Antibody Fv designs against a predicted DNA-binding protein from Oscillospiraceae

The target was a predicted DNA-binding protein with a PD1-like DNA-binding motif, from Oscillospiraceae, possibly a single domain of it: MPAIMNHKIGRLLAIRLGPGEDLLRGILESCQKYDFQNAALLSGIGSLKEVRIFNECLMSTTGEEIVYGYDQEPRAWGGRQGVMELCSVKGTVYTSPNGKSTHDLHVAFSNSAGTVLGGRLAEGSLVNLTAEIVIGELL

The starting Fv, numbered sequentially along each chain, was: VH: QVQLVQSGAEVKKPGESVKVSCKASGYTFTGYIMHWVRQAPGQGLEWMGWIKPHNGKTQYNEKFKGRVTITADKSTSTAYMELSSLRSEDTAVYYCARGFFEFDYWGQGTTVTVSS VL: DIQMTQSPSSLSASVGDRVTITCKASQNIDRDLAWYQQKPGKAPKLLISSASRLGSGVPSRFSGSGSGTDFTLTISSLQPEDFATYFCQQYYTVPSTFGQGTKVEIK

Structure prediction before any mutation:
């Protein structure tokens, strides 16, 4: 039996993150600022210079982050500045009545070789030039 | 260049009120949440509440609810904290601090002494 | 309210020593933990956010680790300017709460 939640879309929030800004922090802080208690990411694209993810299929049971960046994949980046394409950031942000905030956000991104990777978004994923994100309020 | 400049030290008697100001500069005042935190002499830090300057929304620590009022004036980029019905236990340094979650910039502190 | 307990309450160390301070939360706070440095008569200064993310302009000798309930601040090689009191803060839920502090003194 699927669990079904019937929502309406309330306000929309379009944000642009600039160089060096944290992708996850920017999303969470925007939801906090505008009091989005339940939110869905409707669109998220851009370029990243560092990606930090959790991927249960690739990582140990310790829950450690996987880091992709200029110095983390030297062969793929050739010792030059590497840029990853943020193809998608999707998921939900939820803030409970008692103030606890949770999120379940996943990313898909590609490197200079065209390999697509992904996992659960972790803090420390840094924007290269821009990230454009649209967030919808769930009512 | 982000700066939070607080008003000067205050000496108050029990039962009085105190209002501390925090003038922000070097950033868009309405873009961040402002918090108030106090520290009694030789003690740790205690969160009092926050305000969102863009809409005036507040949240208070239940411990202070009913005695604390936090406000903001967008035209002067200034946040205020007012604590009423002062007791000797309210003697502390009061800080304003900026941040959504952690506090990345702090005011210099305002010493409030409550004595008879 | 989530209680934050730091250990030790104070310690004495020499310049160049490796210093470790722990912070324990009374319940799971994921990685929603910050560390602050405070010198006498001064406001706290942010060192670490999200358990391990170094603040702007903070020297790399500072590092943080942990998740859930157990967190650690490490100073890899203590410098003269590092003698101060250190506080942890949880921002997982309201009210945000702080540890009681750890004073690092000259041996």
């Amino acid at each position: 039996m699927p669990a079904i939640m019937n929502h309406k879309i309330g306000r929309l929030l379009a944000i642009r993150l600039g160089p060096g800004e944290d992708l996850l922090r920017g999303i969470l802080e925007s939801c906090q600022k505008y009091d989005f208690q339940n939110a869905a990411l409707l669109s998220g694209i851009g370029s990243l210079k560092e990606v930090r993810i959790f991927n249960e299929c690739l990582m140990s049971t310790t829950g450690e982050e996987i880091v992709y960046g200029y110095d983390q994949e030297p062969r793929a980046w050739g010792g030059r500045q590497g840029v990853m394409e943020l193809c998608s950031v999707k998921g939900t942000v939820y803030t409970s009545p008692n103030g606890k905030s949770t999120h379940d956000l996943h990313v898909a991104f590609s490197n200079s070789a065209g390999t697509v990777l992904g996992g659960r978004l972790a803090e420390g994923s840094l924007v290269n030039l821009t990230a454009e994100i649209v967030i919808g309020e769930l009512l | 260049q982000v700066q939070l400049v607080q008003s000067g030290a205050e000496v108050k008697k029990p039962g009085e009120s105190v209002k501390v100001s925090c003038k922000a500069s070097g950033y868009t005042f309405t873009g961040y949440i402002m918090h108030w935190v106090r520290q009694a002499p030789g003690q740790g830090l205690e969160w009092m509440g926050w305000i969102k300057p863009h809409n005036g929304k507040t949240q208070y620590n239940e411990k202070f609810k009913g005695r604390v009022t936090i406000t903001a004036d967008k035209s002067t980029s200034t946040a205020y904290m007012e604590l009423s019905s002062l007791r000797s236990e309210d003697t502390a340094v009061y800080y304003c601090a900026r941040g959504f979650f952690e506090f990345d910039y702090w005011g210099q502190g305002t010493t409030v002494t409550v004595s008879s | 309210d989530i209680q934050m307990t730091q250990s030790p309450s104070s310690l004495s160390a020499s310049v160049g020593d490796r210093v470790t301070i722990t912070c324990k939360a009374s319940q799971n706070i994921d990685r929603d933990l910050a560390w602050y440095q405070q010198k006498p008569g001064k406001a706290p200064k942010l060192l670490i956010s999200s358990a391990s993310r170094l603040g702007s302009g903070v020297p790399s000798r500072f590092s943080g680790s942990g998740s859930g309930t157990d967190f650690t601040l490490t100073i890899s090689s203590l410098q003269p300017e590092d003698f101060a009191t250190y506080f942890c803060q949880q921002y997982y839920t309201v009210p945000s709460t702080f540890g009681q502090g750890t004073k690092v003194e000259i041996k």

All structures and binding effects described here are model predictions, and none is an experimental finding.

The first mutant combined heavy-chain G31S/F100R with light-chain S50A and was far less likely to bind than the starting design, by the model. It could not be placed on the target with confidence. Heavy-chain F100, in CDR-H3, had rested against E29, Q32 and K33 on a target helix, and heavy-chain G31 had grazed K33. Light-chain S50 had hydrogen-bonded to target E123. Arginine may have been a poor substitute for a flat ring beside a lysine, and alanine lacks serine's hydroxyl, but the effects could not be separated.

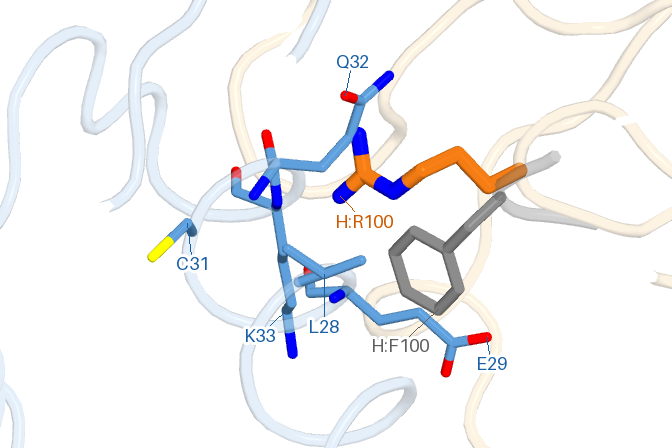
Heavy-chain F100R laid onto the earlier pose near target L28, E29, C31, Q32 and K33, with the old side chain gray, the new one orange and target residues blue. Dashes in these pictures mark polar contacts in a single prediction; some don't hold up in repeat predictions, and the text doesn't count them.

Light-chain S52K, in CDR-L2, was predicted to bind more tightly than the starting design. The serine had made no lasting contact, whereas the lysine formed a salt bridge with E65 in an acidic target loop. Its length and positive charge probably put an idle position to use. This mutant became the current lead.

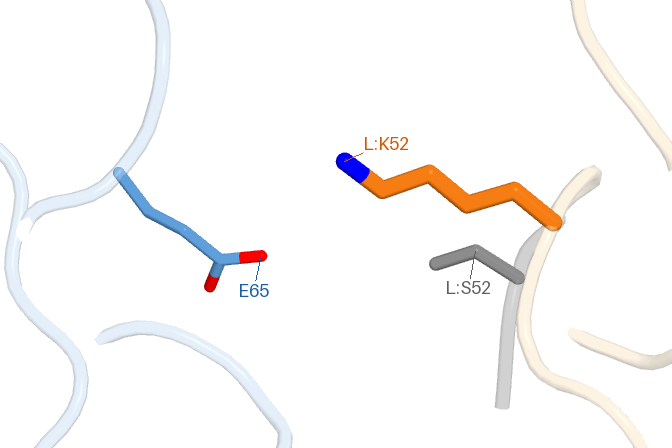
Light-chain S52K with target E65.

Heavy-chain F101V with light-chain R53Y/V94A came out far behind the current lead in the prediction, with no reliable binding pose. Heavy-chain F101 had covered target L28, E29 and Q32, a surface that the smaller valine would struggle to fill. Light-chain R53 had paired with target E65 and lain against E123, hydrogen-bonding to its backbone, though it was also near the positive target R52. Light-chain V94 had met target N98 through packing and a backbone hydrogen bond. Any of these swaps could have contributed.

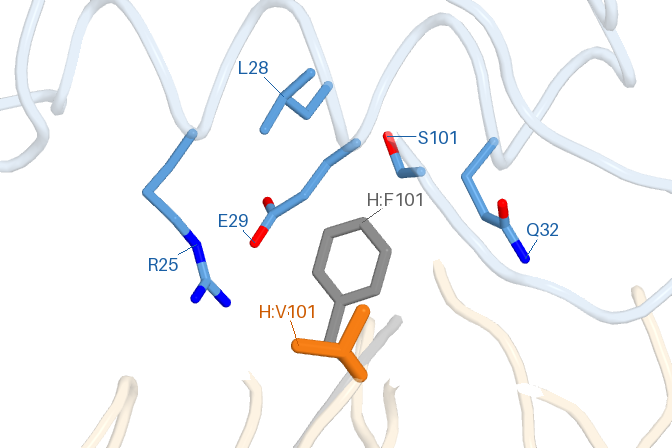
Heavy-chain F101V laid onto the earlier pose near target R25, L28, E29, Q32 and S101.

Light-chain Y91F, in CDR-L3, underperformed the current lead in silico by a wide margin. The swap removed only a hydroxyl from a residue that just brushed target R25, yet the model no longer settled on a pose. So slight a contact did not explain the result. The hydroxyl may have helped to hold the antibody's own loops in shape.

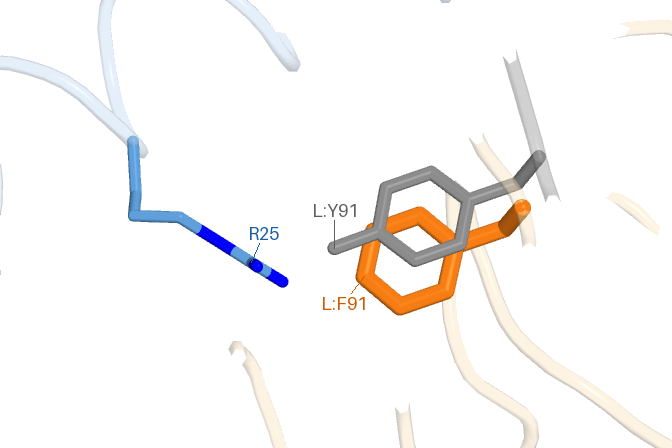
Light-chain Y91F with target R25.

With heavy-chain K52R and light-chain S50K/T93Q, the Fv was predicted to bind much more weakly, and its position on the target was uncertain. Heavy-chain K52, in CDR-H2, had hydrogen-bonded to the backbone of target Q32, leaned on K33 and formed a salt bridge with D35. Arginine kept the charge, but its broader tip may not have fitted. The lysine at light-chain 50 displaced a short hydrogen-bond partner of target E123, while light-chain T93 had been only a marginal neighbor of target N98. No one swap could be blamed.

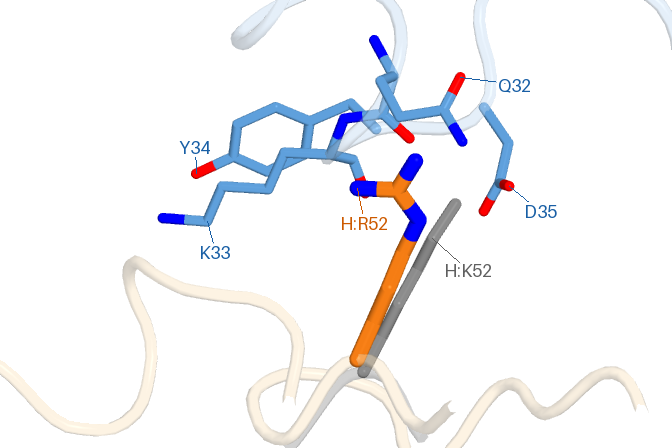
Heavy-chain K52R laid onto the earlier pose near target Q32, K33, Y34 and D35.

Heavy-chain G31D, in CDR-H1, came out ahead in the prediction. Glycine, having no side chain, had offered almost nothing to the neighboring target K33. Aspartate formed a salt bridge with it, the likely source of the gain. The mutant became the current lead and kept light-chain S52K.

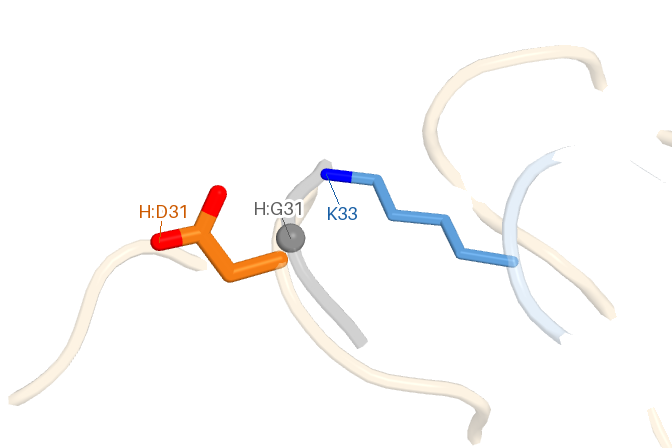
Heavy-chain G31D with target K33.

Light-chain D30E, in CDR-L1, was about level with the current lead by the score. The longer glutamate reached target K100 and made a salt bridge where aspartate had held no stable contact. Elsewhere, heavy-chain F101 lost its packing against target Q32, which may have offset the benefit. The swap was not kept.

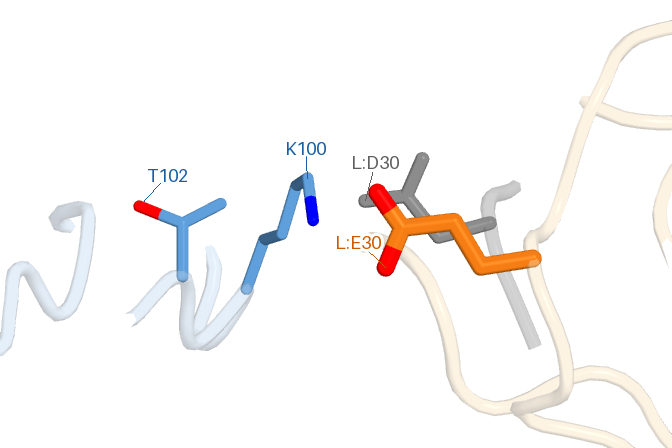
Light-chain D30E with target K100 and T102.

Heavy-chain I33Q with light-chain R53F/Y92D outperformed the current lead in silico. Heavy-chain I33 had scarcely reached target Q32, whereas glutamine lay against it and formed a hydrogen bond, as two amides readily can. At light-chain 53, phenylalanine gave up the salt bridge that arginine made with target E123 in this lead, and rested on E123 and G124. At light-chain 92, aspartate preserved the tyrosine's packing on target K100 and added both a salt bridge and a hydrogen bond between the backbones.

Other contacts shifted too. Heavy-chain N55 gained a hydrogen bond to target D35 and light-chain R31 a salt bridge with target E65. On the other side of the balance, heavy-chain T30 lost a backbone hydrogen bond to target K33, and light-chain K52 came near the like-charged target R52. Better polar pairing was a plausible reason for the gain, but no swap was tested alone. All three were carried forward in the current lead.

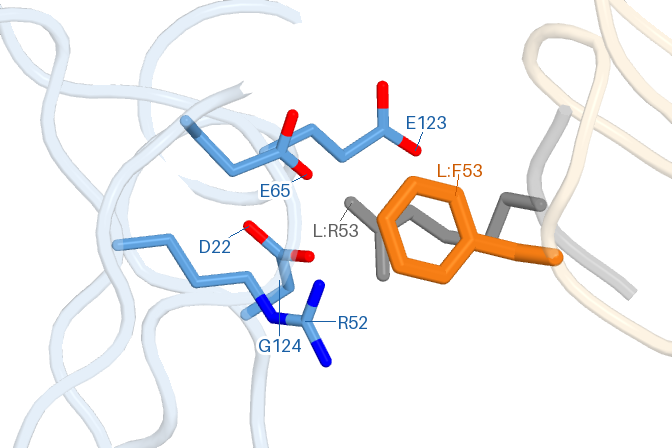
Light-chain R53F with target D22, R52, E65, E123 and G124.

Light-chain V94S, in CDR-L3, left predicted binding essentially unchanged. Valine had packed against target N98, with a hydrogen bond joining their backbones, while serine only skimmed N98 and G99. That these contacts could go at little cost suggested that this loop contributed modestly. Valine was retained.

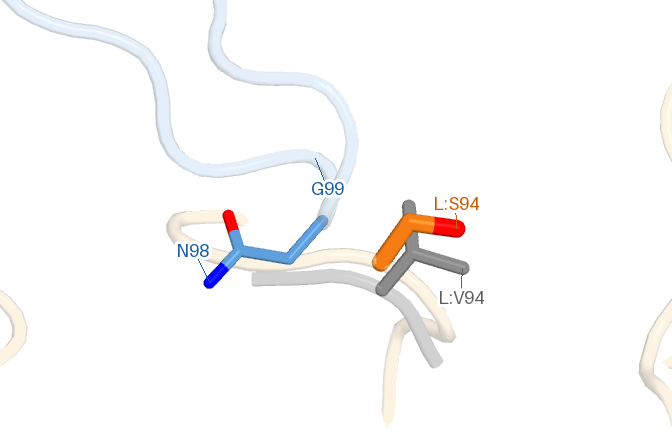
Light-chain V94S with target N98 and G99.

Heavy-chain D31V/F101W with light-chain V94M was inferior to the current lead by the score. Valine at heavy-chain 31 gave up the salt bridge with target K33, and methionine at light-chain 94 kept only a faint contact with target N98. Tryptophan preserved the packing of heavy-chain 101 on target L28, E29 and Q32 and extended it to R25. Heavy-chain K52 stopped packing on target D35, light-chain S50 lost a hydrogen bond to target R25, and heavy-chain E102 was relieved of a close approach to the like-charged target E29. Given the earlier gain from heavy-chain G31D, losing that aspartate probably mattered, but the tryptophan's own effect remained unknown.

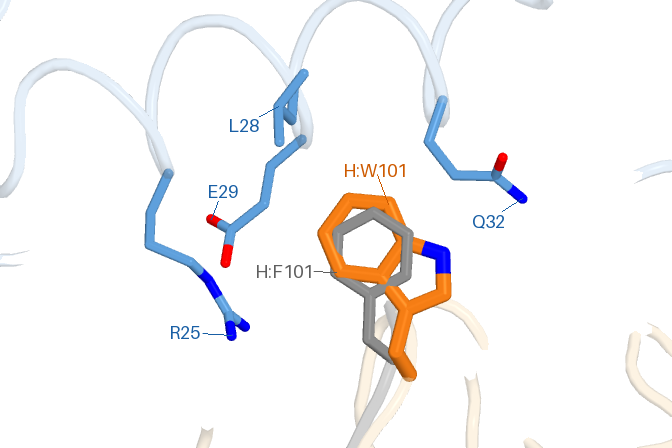
Heavy-chain F101W with target R25, L28, E29 and Q32.

The model rated heavy-chain Q33S/F100H/F101Q far less likely to bind and gave it no dependable pose. All three original residues had touched target Q32, the glutamine through a hydrogen bond as well as packing, and the phenylalanines had together covered the target helix from L28 to K33. Serine was probably too short to stand in for glutamine, and the more polar histidine and glutamine would shield that helix less well. Their separate shares were unresolved.

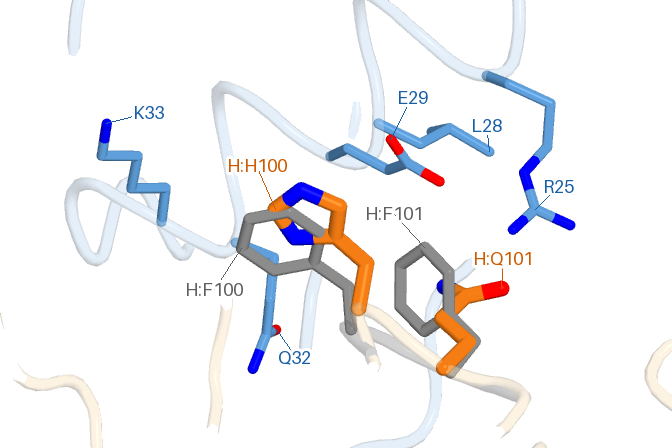
Heavy-chain F100H/F101Q laid onto the earlier pose near target R25, L28, E29, Q32 and K33.

Light-chain D30E was tried again, now on the lead containing light-chain D92, and again came out about even in the prediction. Here the aspartate at light-chain 30 already formed a salt bridge with target K100, and glutamate simply reproduced it. The extra length seemed to offer nothing, and aspartate stayed.

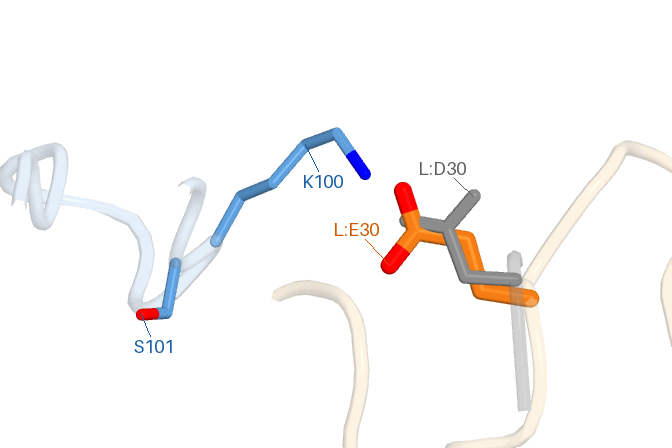
Light-chain D30E with target K100 and S101.

Heavy-chain W50N/N55R/F101Q fell far behind the current lead in the prediction and could not be positioned reliably. In the heavy chain, W50 had lightly touched target Q32, N55 had hydrogen-bonded to target D35, and F101 had lain across target L28, E29 and Q32. Arginine might have suited D35 by charge, but heavy-chain K52 and K57 were already there. Removing the ring at heavy-chain 101 had now repeatedly accompanied a large loss, which suggested a need for aromatic bulk, although other swaps were always present.

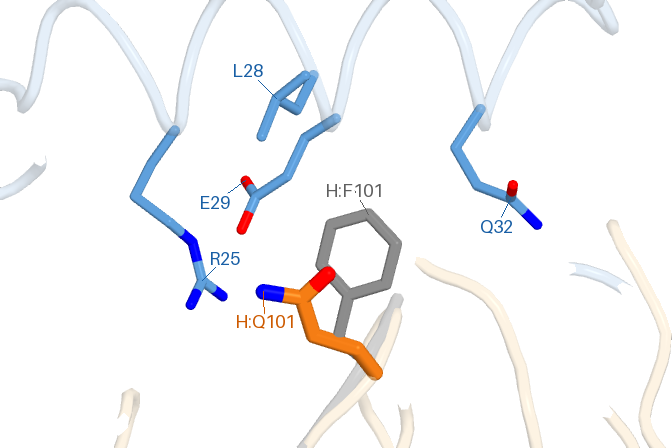
Heavy-chain F101Q laid onto the earlier pose near target R25, L28, E29 and Q32.

Light-chain P95N was neither superior nor inferior by the score. Neither residue made a sustained contact with the target, and CDR-L3 apparently tolerated losing the proline's rigidity. The current lead was unchanged.

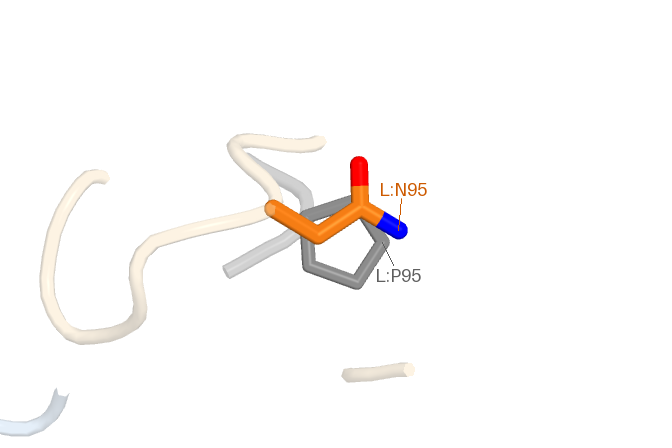
Light-chain P95N, with no target residue close enough to be drawn.

Heavy-chain F100D/E102D with light-chain K52S was predicted to bind far more weakly, and no convincing complex emerged. Aspartate at heavy-chain 100 replaced the ring that had covered target E29, Q32 and K33, and would have put a negative charge near E29. Heavy-chain E102, itself close to target E29, had made a salt bridge with target R25 that a shorter acid might not reach. Light-chain K52S undid the earlier beneficial swap, removing the partner of target E65 along with a like-charge approach to target R52. Each change was a plausible cost.

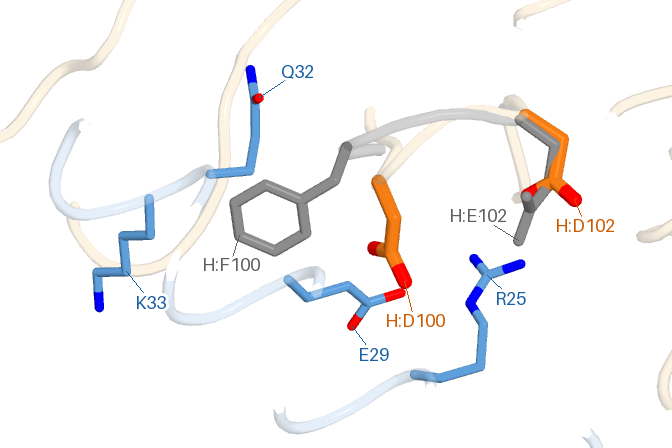
Heavy-chain F100D/E102D laid onto the earlier pose near target R25, E29, Q32 and K33.

Heavy-chain T30W, in CDR-H1, performed about the same as the current lead in silico. Despite its size, tryptophan only grazed target K33, as threonine had. Light-chain T93 gained packing on target N98, while heavy-chain Q33 lost its packing on target Q32, heavy-chain K52 its packing on target D35, and heavy-chain N55 its hydrogen bond to D35. The position seemed too peripheral for added bulk to help, and the swap was dropped.

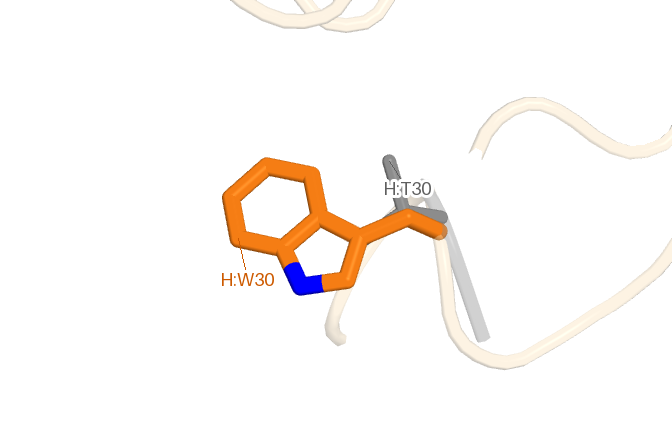
Heavy-chain T30W, with no target residue close enough to be drawn.

Heavy-chain K57R, in CDR-H2, was about as likely to bind as the current lead, by the model. Arginine packed against target D35 and formed a salt bridge with it just as lysine had, and light-chain T93 picked up packing on target N98. Either long, positive side chain appeared to serve, and lysine was kept.

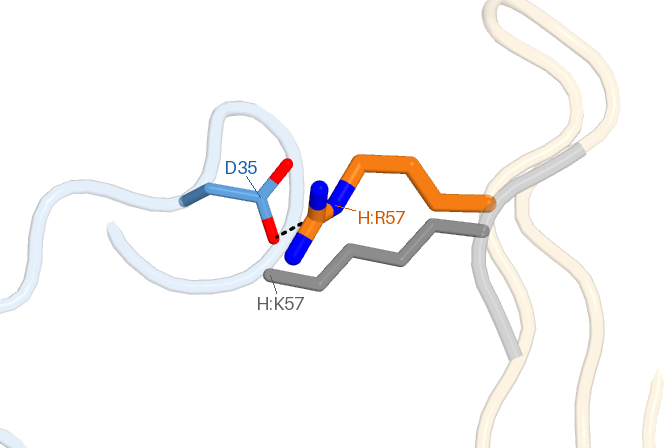
Heavy-chain K57R with target D35.

The best design overall carried heavy-chain G31D/I33Q and light-chain S52K/R53F/Y92D. It had a confidently modelled interface and was predicted to bind far more tightly than the starting Fv. Its sequence was: VH: QVQLVQSGAEVKKPGESVKVSCKASGYTFTDYQMHWVRQAPGQGLEWMGWIKPHNGKTQYNEKFKGRVTITADKSTSTAYMELSSLRSEDTAVYYCARGFFEFDYWGQGTTVTVSS VL: DIQMTQSPSSLSASVGDRVTITCKASQNIDRDLAWYQQKPGKAPKLLISSAKFLGSGVPSRFSGSGSGTDFTLTISSLQPEDFATYFCQQYDTVPSTFGQGTKVEIK

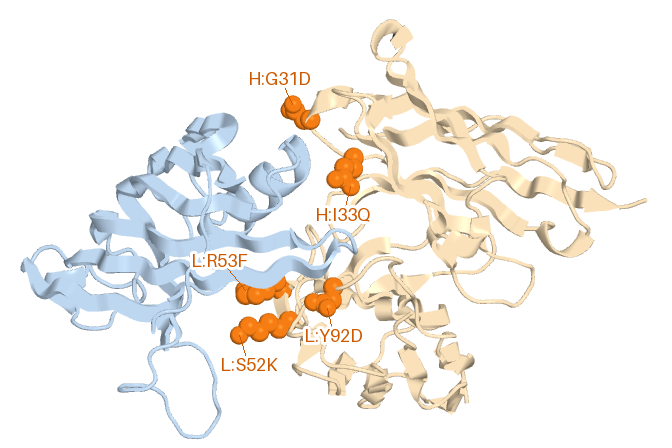
The whole final complex, with the target pale blue, the binder pale orange and side chains that differ from the start as orange spheres.

The predictions favored a binder that covered the target helix at L28, E29, Q32 and K33 with the aromatic rings of heavy-chain F100 and F101, and surrounded them with matched polar partners. In the heavy chain, these were an acid at 31 for target K33, a glutamine at 33 for target Q32, a glutamate at 102 for target R25, and K52, N55 and either lysine or arginine at 57 for target D35. Heavy-chain H54 lay against target K33 and Y34. In the light chain, the favored design set acids at 30 and 92 against target K100, positive side chains at 31 and 52 against the target's E64 and E65 loop, a small hydroxyl at 50 between target R25 and E123, and a ring at 53 on target E123 and G124.

The clearest predicted gains, each from a single swap, came from giving a little-used position a charge opposite to a nearby target residue, at heavy-chain 31 and light-chain 52. The predictions argued against removing the hydroxyl of light-chain Y91 and, on evidence from combined swaps only, against small or polar replacements for the CDR-H3 phenylalanines and against changing heavy-chain K52 or light-chain S50. The single swaps tried at heavy-chain 30 and 57 and light-chain 30, 94 and 95 were tolerated but brought no predicted gain.